# Design review: a nanobody against a bacterial histidine-pathway isomerase

The target was bacterial 1-(5-phosphoribosyl)-5-[(5-phosphoribosylamino)methylideneamino] imidazole-4-carboxamide isomerase, an enzyme of histidine biosynthesis.

Target sequence: MLVIPAIDLRDGKCVRLKQGDYAQETIYSDHPWKMALDWDVQGAQYLHLVDLDGAKTGRIENSDAIKGILDKLKVPCELGGGIRDEKTIAEALSWGIDRVIIGTKAIQDPQWLFNMTLAFPGKIALGIDAKDGKIAVSGWLEVSQITVEQFLDKVNDWPLAAIIYTDISKDGMLSGPNVETTALLASKSKPLVIASGGVSSVNDINNLKIAGVKAAIIGKALYDGKMTLQNALEAAAG

Starting binder, a 113-residue nanobody: QVQLQESGGGLVQAGGSLRLSCAASGNLSRLAVLGWYRQAPGKEREFVAAIARGGTTSYADSVKGRFTISRDNAKNTVYLQMNSLKPEDTAVYYCASIREDYWGQGTQVTVSS

Predicted complex (target, then binder):
Amino acid sequence: MLVIPAIDLRDGKCVRLKQGDYAQETIYSDHPWKMALDWDVQGAQYLHLVDLDGAKTGRIENSDAIKGILDKLKVPCELGGGIRDEKTIAEALSWGIDRVIIGTKAIQDPQWLFNMTLAFPGKIALGIDAKDGKIAVSGWLEVSQITVEQFLDKVNDWPLAAIIYTDISKDGMLSGPNVETTALLASKSKPLVIASGGVSSVNDINNLKIAGVKAAIIGKALYDGKMTLQNALEAAAG
Amino acid sequence: QVQLQESGGGLVQAGGSLRLSCAASGNLSRLAVLGWYRQAPGKEREFVAAIARGGTTSYADSVKGRFTISRDNAKNTVYLQMNSLKPEDTAVYYCASIREDYWGQGTQVTVSS
């Protein structure tokens, strides 16, 4: 199983927000490339980058930090955070980003998502946030009538790189991921399904791996010291 | 191995219509997206239209409203209905499988004024 450390970027720094609250920030590094290098040295095979400023503006706001990471490392990186147009996708890919993550825009405009997967085959990851099997958008401001299963049926044949599945009830909670729901989605999905939210221990990684999940993003548990990346990688091995 | 074979090209007057077909053979029952590209002399190959197995379509801006892509999954065949043809539509038209990068040999479409 692939273990993917997360790096959240704000004002050129590596940070964590408490439950997504921009007023409750912890700064972990003034130099994000140093954090990325630390994950690389510990054996990371893939990195998950989020531009928290970009999430607010719809533009890439942390380009210097992102390019600094890409310049220092050969480890492939994915990038998310408010990316909503073709020019921005092309720009990120031109820097060497391996795949671009599209969230709310993709749910609101599936035709546009399809067009992007044609323009950038194998380079678009779909970010799905869900609660009780229903897709949430715009930070829960818009209630979707579409279930995760219904949306998967629409996009399952499209040339997506991956689907990043977040159970909102588990995100930022060190209470374990939604193993059963994530594994069910992975069993039906042609694209790679990446577990996100709630991964807090080696036991959680073992449970995801045994259930057939092929990749997981780890954030809070690594930064809070609840789990080391080395122990996570060992548990995910085989 | 997948094979794609185009047919239906030819010479047509401006304002006329043609229907291209792309017959797919081999293990295509699970193929995701099939499409059409075209290449005029001295130009790069350009996207025309694509259709997913589930029926979702996409068109280049230059052909929207004039061209219609469809597919028959039982026959493993994709069609391009080309209406209101213009001299600038003159090109070799290629059928392709987008993810798998298989290409047909192409069929010539010539639109005279």

The site on the target combined a helical face (Q111, F114, N115 and L118) with loop residues (D157, W158, P159, L160, K190 and P191). Numbering runs sequentially along each chain and follows no antibody scheme.

In the starting model, the binder's V33, A52, T56 and S58 gathered around target F114, while its F47, A50 and I98 covered target L118. Hydrogen bonds joined the binder's T57 backbone to target Q111, its S58 to target N115, and its R99 to the target's loop backbone.

All structures and binding outcomes here were computational estimates, and none was measured. Each design was made from the current lead, initially the starting nanobody, and compared with it.

## T to S at position 56 and R to F at position 99

Changing T to S at position 56 in CDR2 and R to F at position 99 in CDR3 made predicted binding much weaker. T56 had rested against target F114 and W158, while R99 had lain against target P159 and hydrogen-bonded to the backbone of W158 and L160. The variant could not be placed reliably, so its contacts were unknown. Serine lacks threonine's methyl group and a phenyl ring cannot replace arginine's hydrogen bonds, so either loss could have mattered. Neither change was kept.

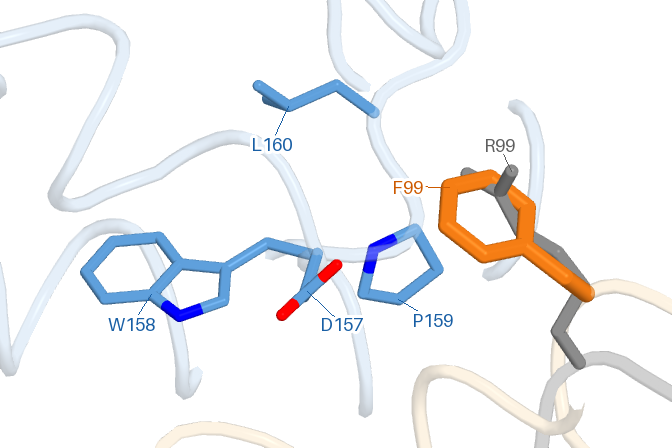
R to F at position 99, with the old side chain in gray, the new one in orange and target D157, W158, P159 and L160 in blue. Each close-up shows one of several predicted models, with close polar atoms joined by dashes; some don't hold up in repeat predictions, and the text doesn't count them.

## R to V at position 99

Predicted binding was also much weaker with R to V at position 99 alone, and the change was dropped. No dependable pose emerged. Valine, like phenylalanine, has no side-chain donor for the backbone of target W158 and L160, which suggested that a hydrophobic group could not substitute for arginine's long, polar reach.

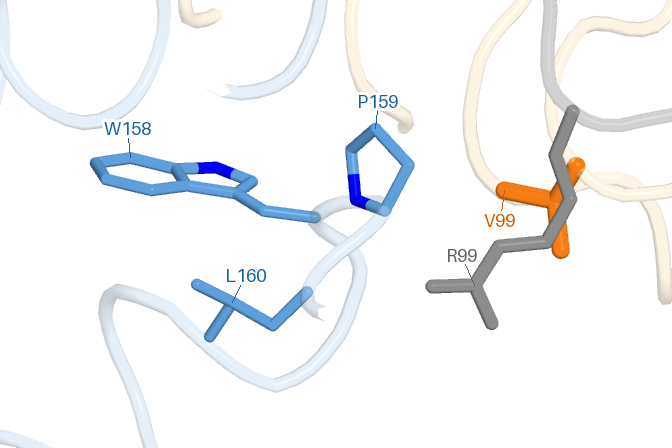
R to V at position 99, beside target W158, P159 and L160.

## A to R at position 32 and T to F at position 56

Together, A to R at position 32 in CDR1 and T to F at position 56 left predicted binding about the same. R32 retained alanine's contact with target D157 and added a salt bridge to it, but brought a positive charge near target K190. F56 kept threonine's partners, target F114 and W158, and extended to P110, Q111 and K154. Repulsion may have offset the added contacts, although the two effects could not be separated. The starting nanobody remained the current lead.

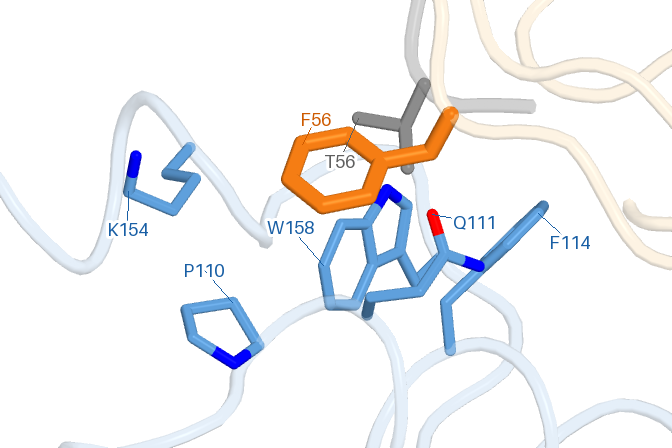
T to F at position 56, with target P110, Q111, F114, K154 and W158.

## A to L at position 32 and S to A at position 58

The design with A to L at position 32 and S to A at position 58 in CDR2 was predicted to bind much more weakly and was set aside. Its position on the target was uncertain. Alanine removed the hydroxyl that had bonded to target N115, and leucine put a larger nonpolar group where A32 had met the charged target D157. Either was a plausible cause.

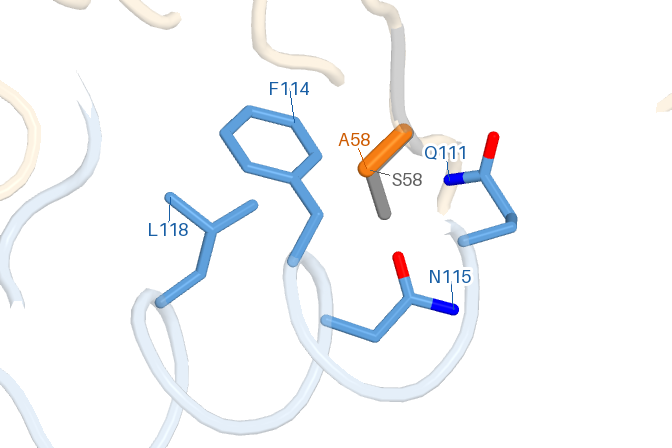
S to A at position 58, with the variant laid onto the earlier pose beside target Q111, F114, N115 and L118.

## V to W at position 33 and S to Y at position 58

Predicted binding weakened with V to W at position 33 in CDR1 and S to Y at position 58. W33 kept valine's contact with target F114, reached D157, W158 and P159, and hydrogen-bonded to the D157 backbone. Y58 still met target F114 but lacked serine's bond to N115.

The binder also shifted. Its Y37 engaged target L118 and P121, while its A32 left target D157 and its A52 and T56 left target F114. The larger rings may have gained contacts at the expense of the original fit, and neither was carried forward.

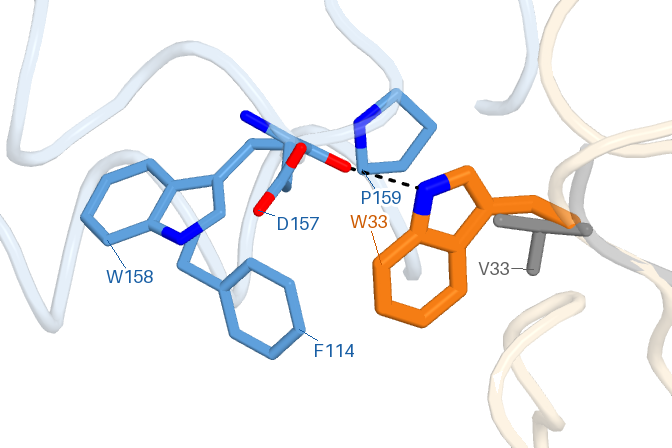
V to W at position 33, with the old binder laid onto the new pose beside target F114, D157, W158 and P159.

## R to P at position 53 and S to W at position 58

Two CDR2 changes, R to P at position 53 and S to W at position 58, gave weaker predicted binding and were discarded. R53 had only grazed target D157, whereas S58 had engaged target F114 and N115. Without a trustworthy pose, the explanation was tentative: proline may have distorted the loop, or tryptophan may have been too bulky for serine's place.

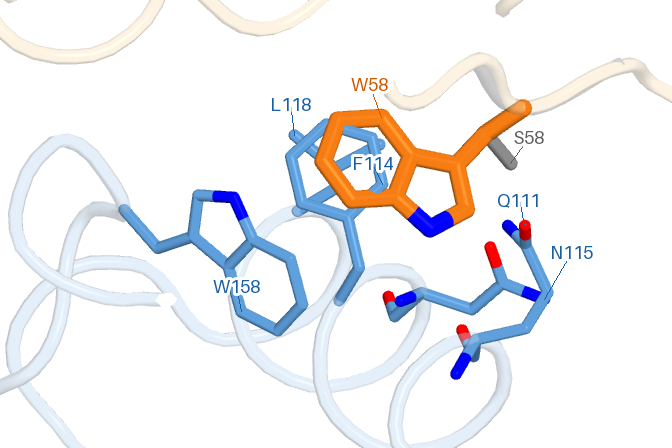
S to W at position 58, with the variant laid onto the earlier pose beside target Q111, F114, N115, L118 and W158.

## A to G at position 32

Changing A to G at position 32 strengthened predicted binding, and this design became the current lead. Removing the methyl group left little direct contact with target D157. However, binder V33 now reached target W158, and the backbone of binder R53 formed a hydrogen bond to D157. Glycine's flexibility or the freed space may have let these neighbors settle against the target loop.

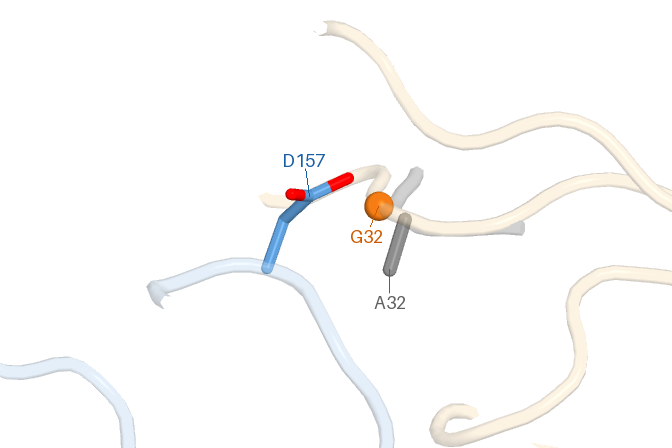
A to G at position 32, beside target D157.

## G to D at position 32

With G to D at position 32, predicted binding became much weaker, so glycine stayed. Aspartate pressed against target D157 and K190 and formed a salt bridge with the lysine. The backbone of binder G54 gained a bond to D157, but binder V33 lost target W158. Placing one acid beside another probably cost more than the salt bridge returned. Size alone seemed an incomplete explanation, since arginine had been tolerated here in a paired design.

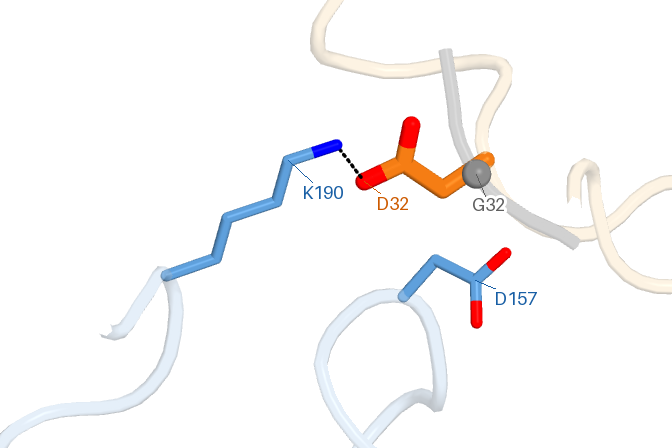
G to D at position 32, with target D157 and K190.

## R to S at position 30 and L to M at position 34

Stronger predicted binding followed R to S at position 30 and L to M at position 34, and both CDR1 changes joined G32 in the current lead. Residue 30 only brushed target K190 before and after, and residue 34 had no consistent target partner in either form. The contacts did not explain the gain. Removing a positive charge near K190 or adjusting the binder's internal packing might have helped, but neither change was tested alone.

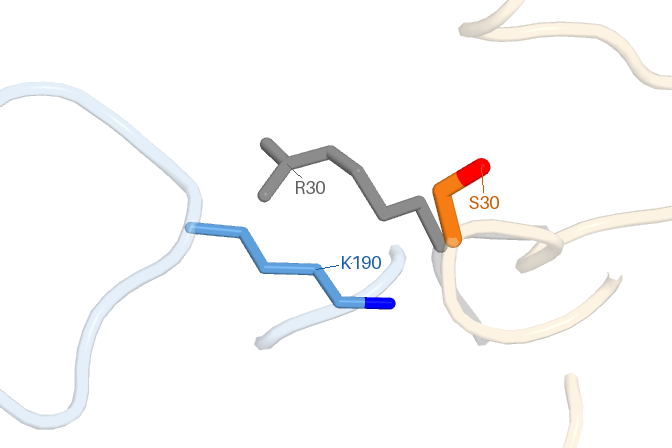
R to S at position 30, near target K190.

## S to D at position 30

Changing S to D at position 30 made no clear difference to predicted binding, and serine was retained. Although an acid could in principle attract target K190, aspartate's contact with it was as marginal as serine's, and no salt bridge appeared.

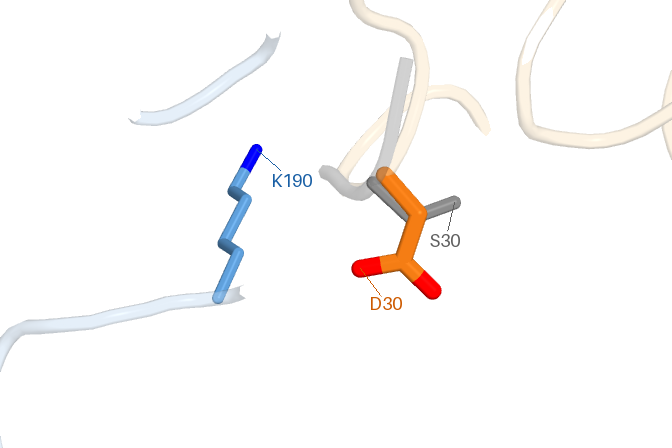
S to D at position 30, near target K190.

## R to K at position 53

Predicted binding held about level with R to K at position 53. Lysine preserved both the contact with target D157 and the hydrogen bond to it, which came from the binder's backbone and so did not need arginine's side chain. Its charge lay near target K190 without an evident net penalty. The current lead kept R53.

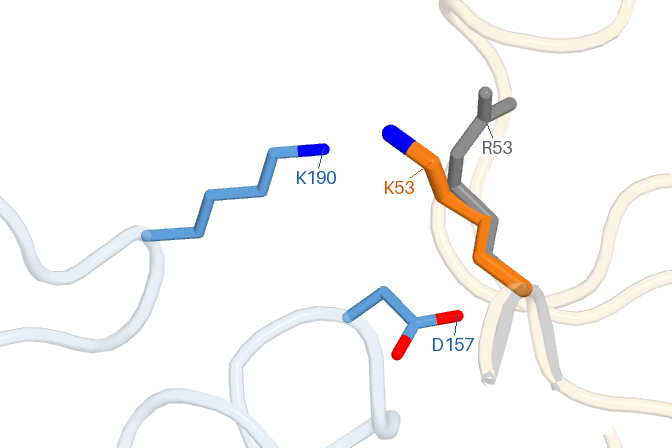
R to K at position 53, with target D157 and K190.

## A to L at position 52 and R to N at position 53

Combining A to L at position 52 with R to N at position 53 greatly weakened predicted binding, and neither was adopted. L52 still met target F114, but N53 lost arginine's hold on target D157. The binder moved, separating its V33 from target F114 and D157 and its T56 from F114. Its V33 met target P159 instead, and its Y37 engaged target L118 and P121, as in the earlier shifted pose. Crowding by leucine or loss of the D157 anchor could have driven the movement.

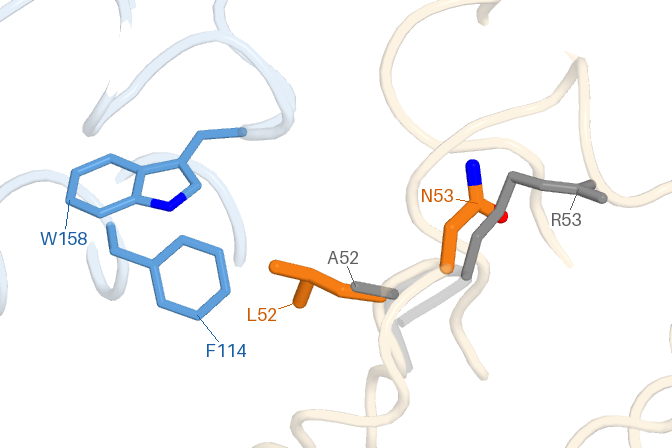
A to L at position 52 and R to N at position 53, with the old binder laid onto the new pose beside target F114 and W158.

## D to G at position 101

The design with D to G at position 101 in CDR3 had stronger predicted binding and became the current lead. Neither residue made lasting contact with the target, so the contacts offered no explanation. An indirect effect on the loop carrying binder I98 and R99 was possible.

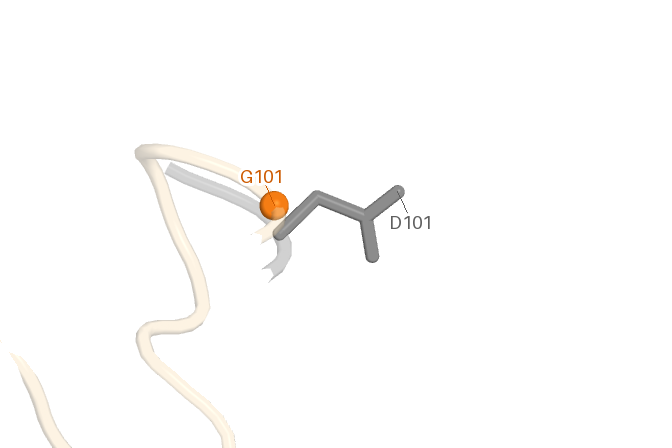
D to G at position 101, with no target residue close enough to be drawn.

## S to K at position 29

Changing S to K at position 29 in CDR1 left predicted binding essentially unchanged, and lysine was not kept. Both residues had only glancing contact with target K190, probably too little for the added charge to matter.

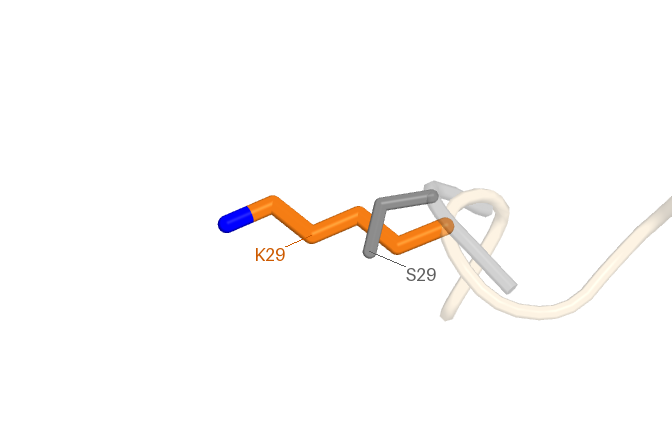
S to K at position 29, with no target residue close enough to be drawn.

## The combined changes at positions 30, 32, 34 and 101

The best design carried R to S at position 30, A to G at position 32, L to M at position 34 and D to G at position 101. Its predicted binding was much stronger than the starting nanobody's, and its interface was modelled with confidence.

Final sequence: QVQLQESGGGLVQAGGSLRLSCAASGNLSSLGVMGWYRQAPGKEREFVAAIARGGTTSYADSVKGRFTISRDNAKNTVYLQMNSLKPEDTAVYYCASIREGYWGQGTQVTVSS

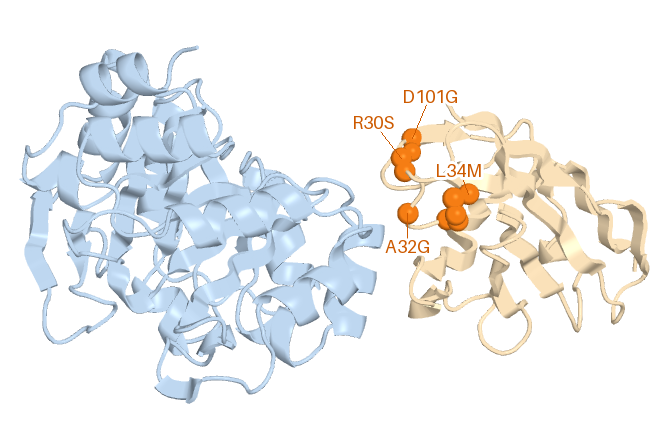
The whole final complex, with the target in pale blue, the binder in pale orange and side chains that differ from the start as orange spheres.

## What the predictions favored

The predictions favored compact binder side chains around target F114 (V33, A52, T56 and S58) and hydrophobic ones over target L118 (F47, A50 and I98, none of them varied). Polar links to this helix came from the binder's T57 backbone and S58 hydroxyl. Designs with bulkier residues at 33, 52 or 58 all had weaker predicted binding, though each carried two changes. Position 56 accepted phenylalanine in one pairing.

Along the target loop, the favored arrangement had glycine at binder position 32, arginine or lysine at 53, and backbone hydrogen bonds involving binder residues 33 and 53 and target D157. Arginine was preferred at 99, although the final model showed it against target P159 without its original hydrogen bonds. The pair S30 and M34, along with G101, was worth retaining despite little direct contact.

The predictions argued against an acid at 32, a hydrophobic replacement at 99, and changes that pulled the binder's contacts off target F114. Extra contacts and salt bridges did not by themselves mean stronger predicted binding.